# Side-chain replacements in a minibinder for a TerD domain protein

The surface this binder covers is made of loops bearing aromatic and acidic side chains, flanked by strand and helix residues. It belongs to a TerD domain-containing protein from the Bacteroidota/Chlorobiota group. All the structures and binding outcomes here come from computation, not experiment.

Target sequence: MAISLKKGNSFNLTKKEPSLKKIMIGLGWEVKAGNALDLDASVFMINEKGKLPADEYFVFYNNLQSPDGAIKHTGDNRTGLGDEDDEMILANLESVNPAVSEILVIVSIHDAESRKHNFGMLSDAYIRIYDVETKREILRYDLDADYPTSTDVEFGRLKRENGEWIFTATGIGGNKGLQGYVDMYA

Starting minibinder, 67 residues: MEEVLARLRPLFRFFRRNGVRDPRTGRYIPAEELMGGALDVEEAVRVFLARMEALVEEYRERRRARR

Co-folded model of the target and the binder:
């Protein structure tokens, strides 16, 4: 049975799922009627100083795989697993570069300011994690909070503590744009 | 050419290092190829940005068609 997380809750994947190696991070949302939003999912792999070890640890539509091979944005290619999600990100937790302490999952709206778009125009937004090998959904966080002014949201993050991966349902709204996150962590 | 590209914001410098993905084929087009035909450095940057933006828009069009 999948665990439903609330905003701010954490789940220790390593302790609760000791044989877990590869996960699929599925992201989904519904665009309210009459709107056409361009949403992008991206991943920032940061070190203990809160910085990317190198620019390529920023995974997005033009950089579909991290240098360590651990994070893969599925892009236009569908695998059959998680096809119902709007965006899917494969993570091989064992392969994550030792320098990386946190993996952030951010969804942003392209050209949101000029188009006057925000997360208030979405409903049923969620992030879920499932085991690639068993195809079992482990956890789900539904972003039930209203984000009427946010153009981007950090849906969640994975943090490595003492060799264990802990997911936190962060749900932190912002108005940075994709470049703003790049400026922060590069 | 390297100097001009190095002045771009961090996001655009990544496109220089890795090229720009062509969503129709999945191949990365080197920045040097996208600057082809430019007469000077200013034109090279302008042409690169224009072609990069067109490829990104093609990606977004294909994403929208999926839904």
């Amino acid at each position: 049975m999948a665990i439903s997380l609330k905003k701010g809750n954490s789940f220790n994947l390593t302790k609760k799922e000791p044989s877990l190696k590869k996960i699929m991070i599925g992201l989904g949302w519904e665009v309210k009627a009459g709107n056409a939003l361009d949403l992008d999912a991206s991943v920032f792999m940061i070190n203990e100083k809160g910085k990317l070890p190198a620019d390529e640890y920023f995974v997005f539509y033009n950089n579909l795989q991290s240098p360590d091979g651990a994070i893969k944005h599925t892009g236009d290619n569908r695998t059959g697993l998680g096809d119902e999600d709007d965006e899917m990100i494969l993570a091989n937790l064992e392969s994550v570069n030792p320098a990386v302490s946190e993996i952030l999952v951010i969804v942003s709206i392209h050209d949101a300011e000029s188009r006057k778009h925000n997360f208030g125009m979405l409903s049923d937004a969620y992030i879920r994690i499932y085991d690639v090998e068993t195809k079992r959904e482990i956890l789900r966080y539904d972003l039930d909070a209203d984000y009427p002014t946010s153009t981007d949201v950090e849906f969640g993050r994975l943090k490595r503590e003492n060799g264990e991966w802990i997911f936190t349902a962060t749900g932190i709204g912002g108005n940075k744009g994709l470049q703003g996150y790049v400026d922060m962590y590069a | 050419m390297e100097e001009v590209l190095a002045r771009l914001r961090p996001l655009f410098r990544f496109f220089r290092r890795n090229g720009v993905r062509d969503p129709r084929t999945g191949r990365y087009i080197p920045a040097e190829e996208l600057m082809g035909g430019a007469l000077d450095v200013e034109e090279a940057v302008r042409v690169f940005l224009a072609r990069m933006e067109a490829l990104v828009e093609e990606y977004r069009e294909r994403r929208r068609a999926r839904r």

The binder's helix 2 lies against target Phe58 and Phe60, and its helix 4 runs past target Tyr61, Asp38 and Asp40. Each trial modifies the working design, the best so far, and is compared with it.

## Trial 1: F14W

Binder Phe14, in helix 2, rests against target Asp55, Glu56, Phe60 and Asn63. Does F14W give the target a stronger partner?

Result: No, a far weaker one is predicted, and Phe14 stays. The variant cannot be placed reliably on the target. The larger ring may be hard to accommodate in this particular sequence.

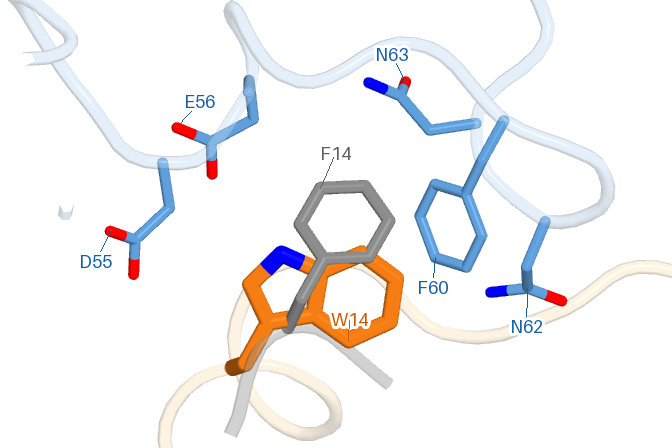
F14W overlaid on the earlier pose, with the old side chain gray, the new one orange, and target residues including Asp55 and Phe60 blue. In every panel, a dashed line is a polar contact in that particular model; only those that persist from model to model count as bonds in the text.

## Trial 2: R62E

Binder Arg62, in helix 4, only grazes target Asp76. Is R62E a favourable change?

Result: No, it is computed to be very unfavourable and is dropped. No dependable bound structure emerges. A negative charge near the target's acidic residues plausibly causes repulsion, which needs no direct contact.

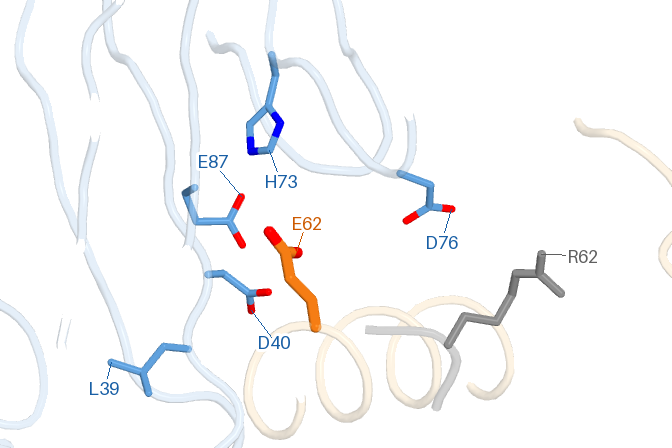
R62E overlaid on the earlier pose, near target Asp40, Asp76 and Glu87.

## Trial 3: R60Y

Binder Arg60, in helix 4, forms a salt bridge with target Asp40, touches Asp38 and hydrogen-bonds to His110. Is R60Y worth making?

Result: Probably, yes. A gain in binding is predicted, and R60Y is kept. The tyrosine lies against target Asp38, Asp40, Tyr61 and His110, while binder Glu57 gains a hydrogen bond to target His110 and a salt bridge with Arg115. These contacts seem to outweigh the lost bridge and Glu57's new closeness to target Asp111.

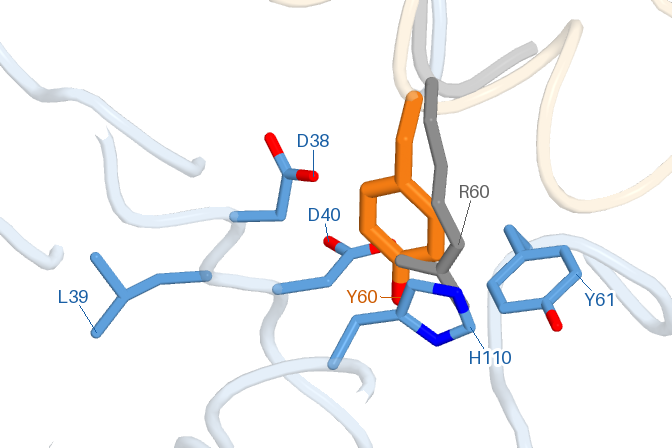
R60Y among target Asp38, Asp40, Tyr61 and His110.

## Trial 4: R9D/Y28I

Binder Arg9, in a loop, touches target Gln179 and pairs with Asp183. Binder Tyr28, in strand 2, leans on target Asn62. How would a binder carrying R9D/Y28I fare?

Result: Better, the model suggests, so both replacements carry forward. Asp9 only brushes target Gln179, as Ile28 does Asn62. Binder Arg21 settles against target Asn62 but loses its salt bridge with Asp76. These mostly thinner contacts do not explain the gain, and neither replacement can be credited alone.

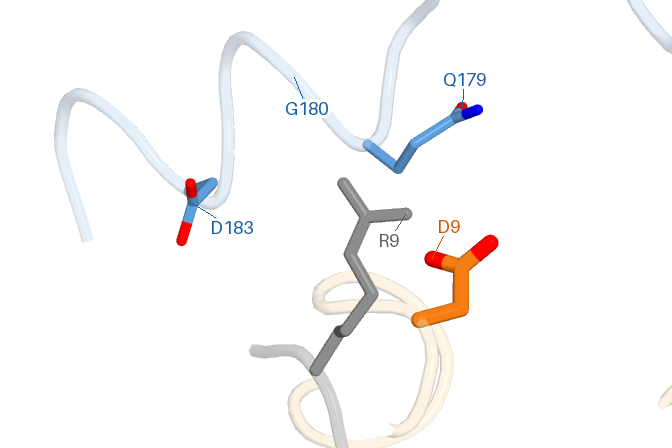
R9D beside target Gln179 and Asp183.

## Trial 5: D9N/F15R

Binder Asp9 skims target Gln179, while binder Phe15, in helix 2, nestles against target Phe60, Tyr61 and Asn62. What happens to binding with D9N/F15R?

Result: It is predicted to drop sharply, and neither replacement is kept. Asn9 has no lasting contact, and Arg15 offers just a hydrogen bond to target Tyr61. Lost aromatic packing is a likely cause, though the two changes are not separated.

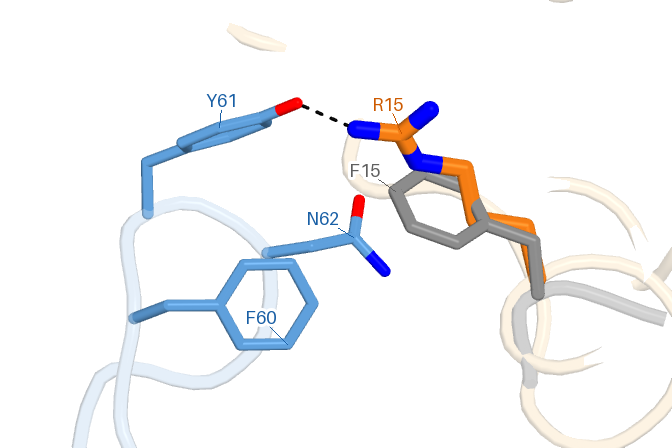
F15R beside target Phe60, Tyr61 and Asn62.

## Trial 6: F14K/V56H

Binder Phe14 now touches target Asp55, Phe58, Phe60 and Val182. Binder Val56, in helix 4, meets target Tyr61. Does F14K/V56H tend to improve or spoil binding?

Result: It is expected to spoil it badly and is set aside. The model finds no convincing placement. Both replacements bring polar groups to hydrophobic contacts, so either could be responsible.

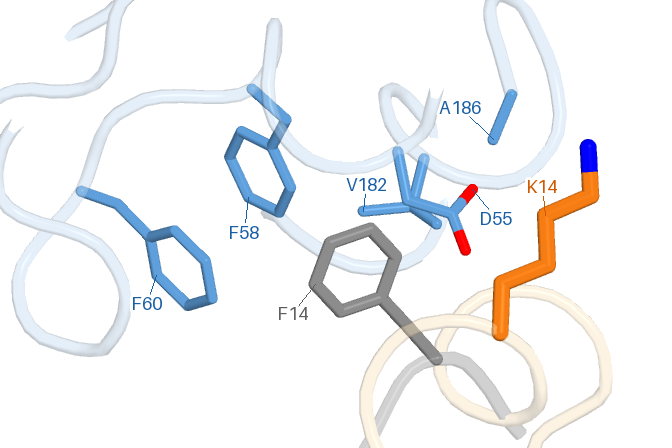
F14K overlaid on the earlier pose, near target Phe58, Phe60 and Val182.

## Trial 7: D9N/N18E

Binder Asp9 lightly touches target Gln179, and binder Asn18, in helix 2, hydrogen-bonds to target Asp55. Does D9N/N18E make a stronger partner?

Result: No, a roughly equivalent one is predicted, and the working design stands. Asn9 rests on target Gln179. Glu18 loses the hydrogen bond and sits against target Asn63, near the like-charged Glu56. A new salt bridge from binder Arg13 to target Asp55 may compensate. Tolerance of D9N here points toward F15R as the problem in trial 5.

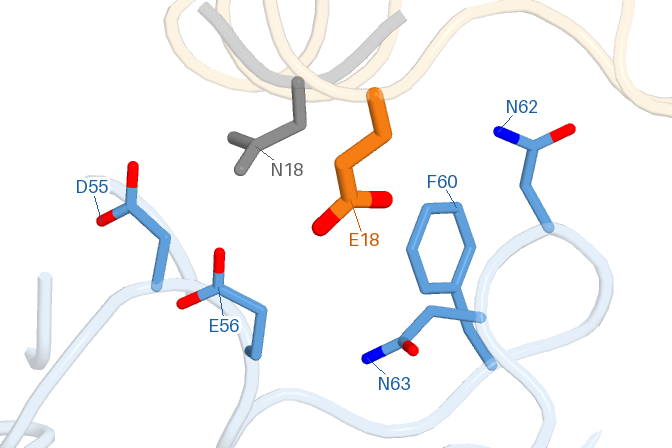
N18E beside target Asp55, Glu56 and Asn63.

## Trial 8: E57L/Y60F

In helix 4, binder Glu57 bonds with target His110 and Arg115 but lies near the negative Asp111. Binder Tyr60 contacts target Asp38, Asp40, Tyr61 and His110. Is E57L/Y60F favourable?

Result: It is modelled as neutral and is not adopted. The binder's Phe60 keeps the same neighbours, suggesting that the ring matters more than the hydroxyl. Leu57 hardly reaches target His110 and Arg115, perhaps shedding attraction and repulsion in similar measure.

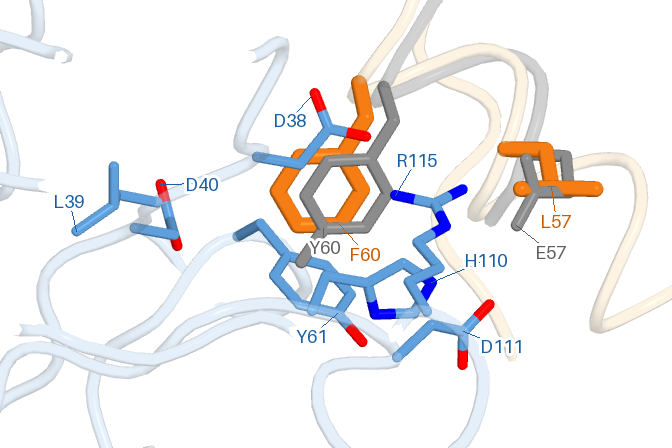
E57L/Y60F near target Asp40, Tyr61, His110 and Arg115.

## Trial 9: Y59F/R63S

In helix 4, binder Tyr59 hydrogen-bonds to target Asp40 and touches Tyr61. Binder Arg63 forms salt bridges with target Asp40 and Glu87 and hydrogen-bonds to the Leu39 backbone. Is Y59F/R63S worth making?

Result: Probably not; binding is predicted to fall steeply, and the pair is discarded. The bound arrangement becomes uncertain, possibly because two polar links to target Asp40 disappear together.

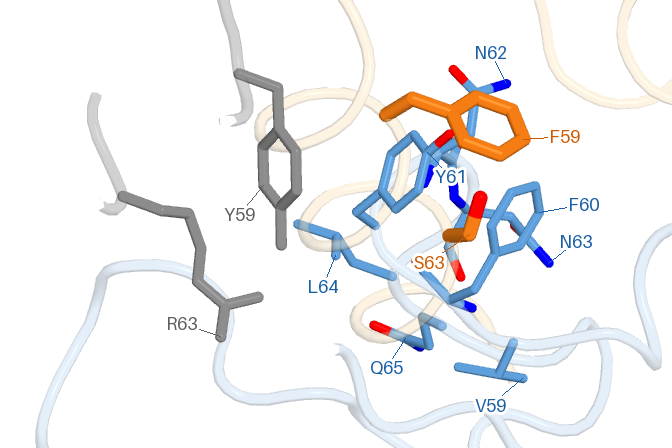
Y59F/R63S overlaid on the earlier pose, with target Phe60, Tyr61 and Asn62.

## Trial 10: R63M/R67W

Binder Arg63 engages target Leu39, Asp40 and Glu87, whereas the binder's terminal Arg67 now has no stable partner. How would R63M/R67W fare?

Result: Far worse, by prediction, so both arginines stay. No trustworthy complex is obtained. This trial and the previous one both remove Arg63, which suggests that its charge matters at this acidic patch, though neither isolates it.

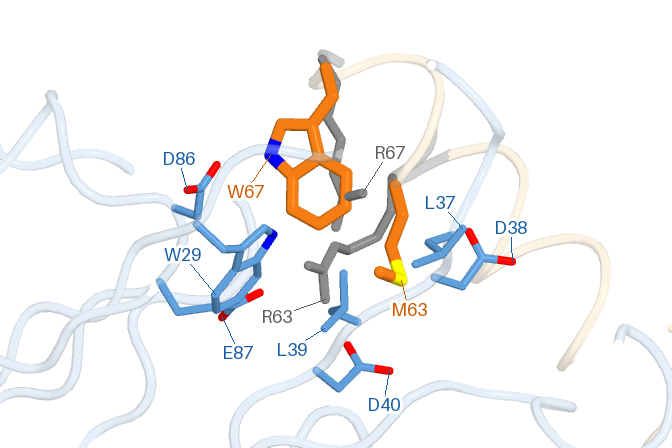
R63M/R67W overlaid on the earlier pose, near target Trp29, Asp40, Asp86 and Glu87.

## Trial 11: F12P

Binder Phe12, early in helix 2, makes no consistent contact with the target. What happens to binding with F12P?

Result: It is expected to stay put, and Phe12 remains. Pro12 grazes target Gln179, and binder Leu11 trades contact with target Phe60 for Leu178. Proline often disrupts helices, but is probably tolerated here because it falls in the first turn.

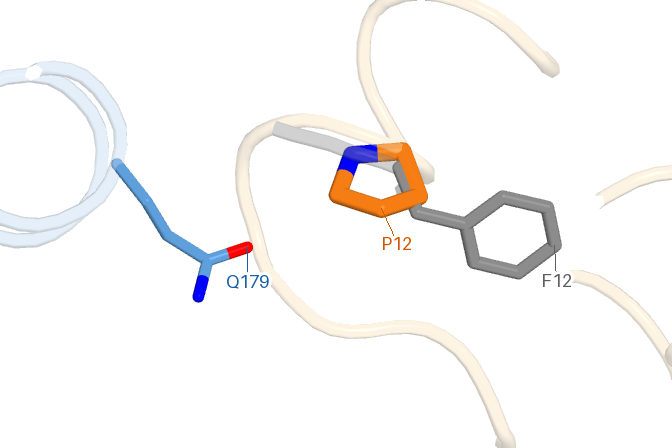
F12P beside target Gln179.

## Trial 12: Y59S

Binder Tyr59 lies against target Asp40 and Tyr61, hydrogen-bonding to the former. Does Y59S tend to improve or spoil binding?

Result: It is predicted to improve it and joins the working design. Ser59 scarcely reaches target Tyr61, but its neighbours adjust. Binder Tyr60 gains a hydrogen bond to target His110, and binder Arg63 moves against target Tyr61 while releasing Leu39 and Glu87. The smaller side chain may let helix 4 settle differently.

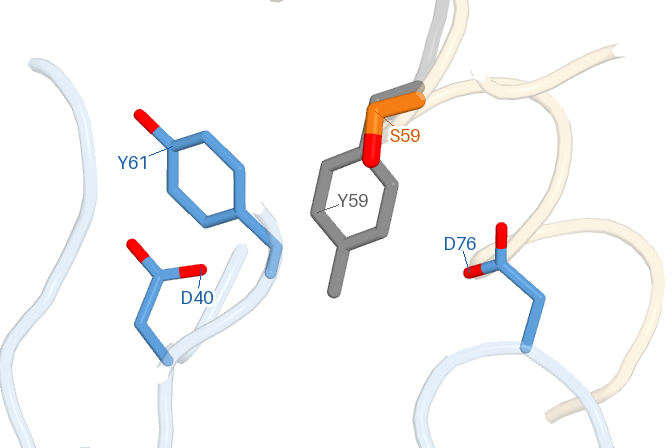
Y59S near target Asp40, Tyr61 and Asp76.

## Trial 13: P10N

Binder Pro10, at the start of helix 2, sits against target Gln179, Val182 and Asp183. Does P10N give the target a stronger partner?

Result: No, a much weaker one is computed, so Pro10 stays. Asn10 hydrogen-bonds to target Asp183, but the proline's packing is gone, and binder Phe14 loses target Val182. The compact, rigid ring may help position this end of the helix.

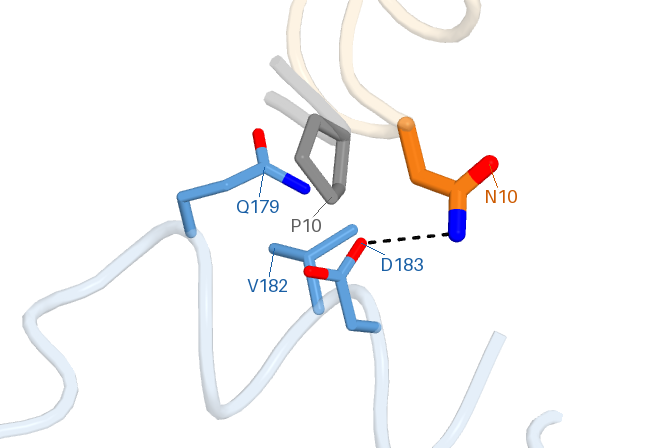
P10N beside target Gln179, Val182 and Asp183.

## Trial 14: F14W/R16A

Binder Phe14 contacts target Asp55, Phe58, Phe60 and Val182, while binder Arg16, also in helix 2, has no regular target partner. Is F14W/R16A favourable?

Result: Yes, it is modelled as favourable, and both replacements are kept. Trp14 hydrogen-bonds to the backbone of target Asp55 and lies against Phe58, Phe60 and Asn63. Binder Leu11 gains contact with target Phe58 and a backbone hydrogen bond to Gln179, while Ala16 has no steady contact.

Tryptophan offers a broad ring and a hydrogen-bond donor, which may suit this partly polar site. Yet F14W alone fares badly in trial 1, so its effect apparently depends on R16A, the replacements adopted in between, or both.

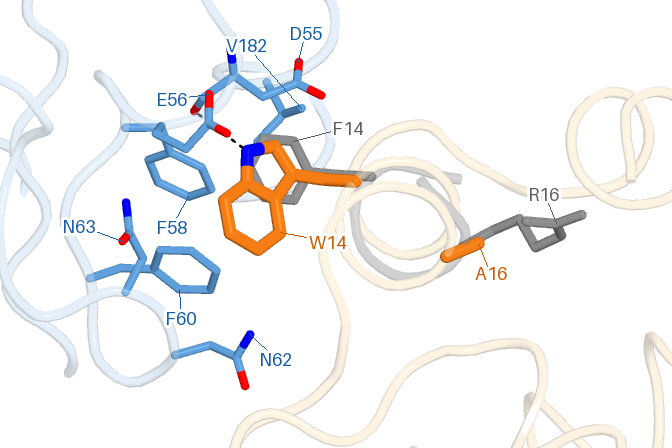
F14W/R16A with target Asp55, Phe58, Phe60 and Asn63.

## Trial 15: P10H/E57W

Binder Pro10 touches target Val182 and Asp183, and binder Glu57 bonds with target His110 and Arg115. Is P10H/E57W worth making?

Result: Probably not; a large loss of binding is predicted, and neither replacement is kept. His10 retains the proline's neighbours, but Trp57 merely skims target Asp38 and Arg115. Binder Leu11 and Asn18 lose packing against target Phe60 and Asp55, respectively. Trials 8 and 13 make losing proline the likelier cause, although tryptophan's bulk could contribute.

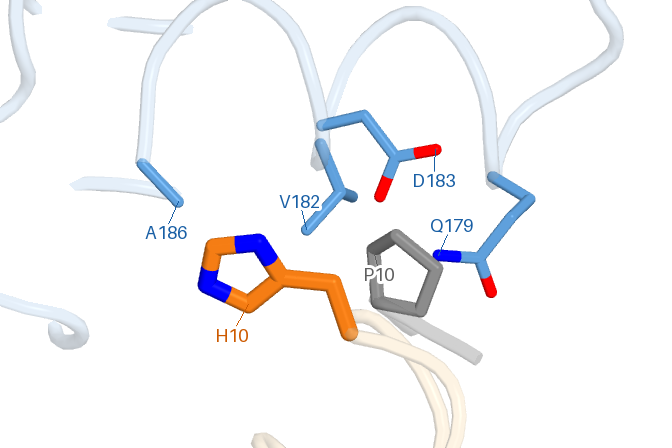
P10H beside target Gln179, Val182 and Asp183.

## Trial 16: G19L/Y60T

Binder Gly19, in a loop, makes a backbone hydrogen bond to target Asn62. Binder Tyr60 touches target Asp38 and hydrogen-bonds to Asp40 and His110. How would G19L/Y60T fare?

Result: Much worse in the model, which cannot settle on a bound position, so the pair is dropped. Leucine may strain a turn suited to glycine, and threonine is probably too short to replace the ring. Either could account for the loss.

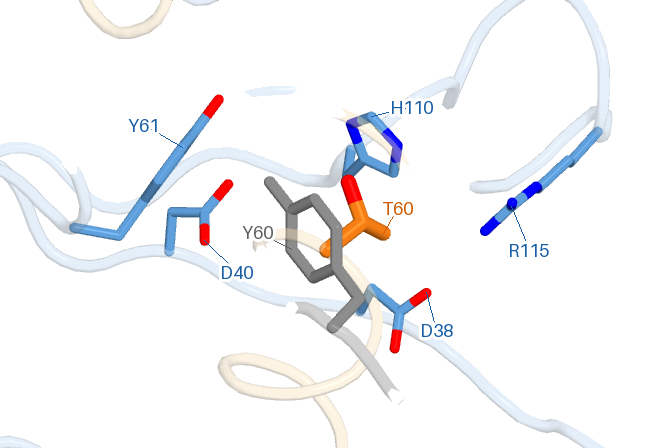
Y60T overlaid on the earlier pose, near target Asp38, Asp40 and His110.

## Trial 17: S59Y

Binder Ser59 now has no persistent target contact. What happens to binding when S59Y restores the tyrosine?

Result: Predicted binding stays about level, and Ser59 is retained. Tyr59 again meets target Asp40 and Tyr61, and binder Arg63 regains target Leu39 and Glu87, but binder Val56 loses target Tyr61. These changes may cancel, and serine's earlier advantage seems to depend on the surrounding sequence.

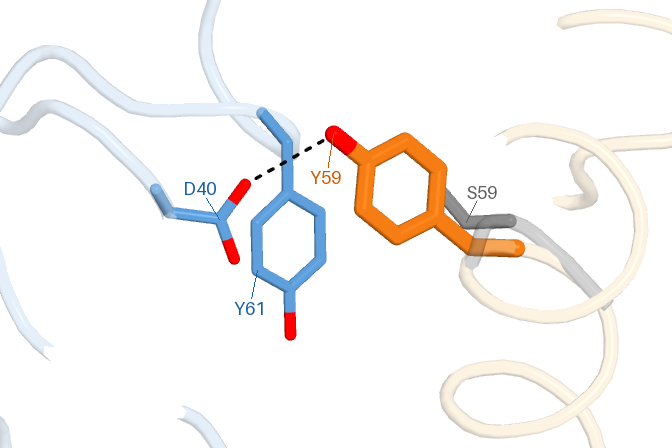
S59Y beside target Asp40 and Tyr61.

## Trial 18: V20E

Binder Val20, in strand 1, makes only glancing contact with target Asn62. Does V20E tend to improve or spoil binding?

Result: It is expected to spoil it severely, and Val20 stays. Glu20 still just brushes target Asn62, but binder Phe15 and Val56 both lose target Tyr61. Valine may support the fold that holds those side chains in place.

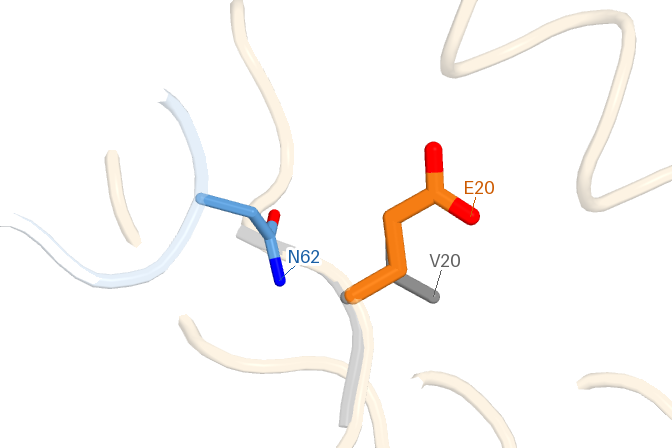
V20E beside target Asn62.

## What this target wants from a binder

The best design overall comes from trial 14 and carries R9D/F14W/R16A/Y28I/Y59S/R60Y. Its predicted binding is far better than the starting design's, and its interface is modelled with confidence.

Final sequence: MEEVLARLDPLFRWFARNGVRDPRTGRIIPAEELMGGALDVEEAVRVFLARMEALVEESYERRRARR

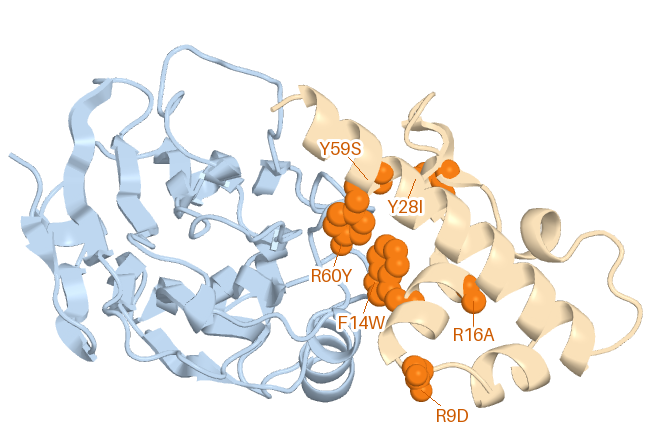
The final complex, with the target pale blue, the binder pale orange and the side chains that differ from the start as orange spheres.

Along binder helix 2, the predictions favour proline at 10 against target Val182 and Asp183, followed by a hydrophobic face of Leu11, an aromatic residue at 14 and Phe15 over target Phe58, Phe60 and Tyr61. Whether tryptophan suits position 14 depends on the rest of the sequence. Just beyond, the best design keeps Gly19 and Val20, with backbone hydrogen bonds from binder positions 19 and 21 to target Asn62.

Along binder helix 4, they favour an aromatic ring at 60 beside target Asp38, Asp40 and His110, and probably arginine at 63 to pair with target Asp40. Binder Val56 adds contact with target Tyr61, while binder position 59 accepts serine or tyrosine.

The predictions argue against glutamate at binder positions 20 and 62, even though the original residues hardly touch the target, and against replacing Pro10. With less certainty, because the evidence comes from paired replacements, they also disfavour positive charges at 14 or 15 and the loss of either the ring at 60 or the charge at 63.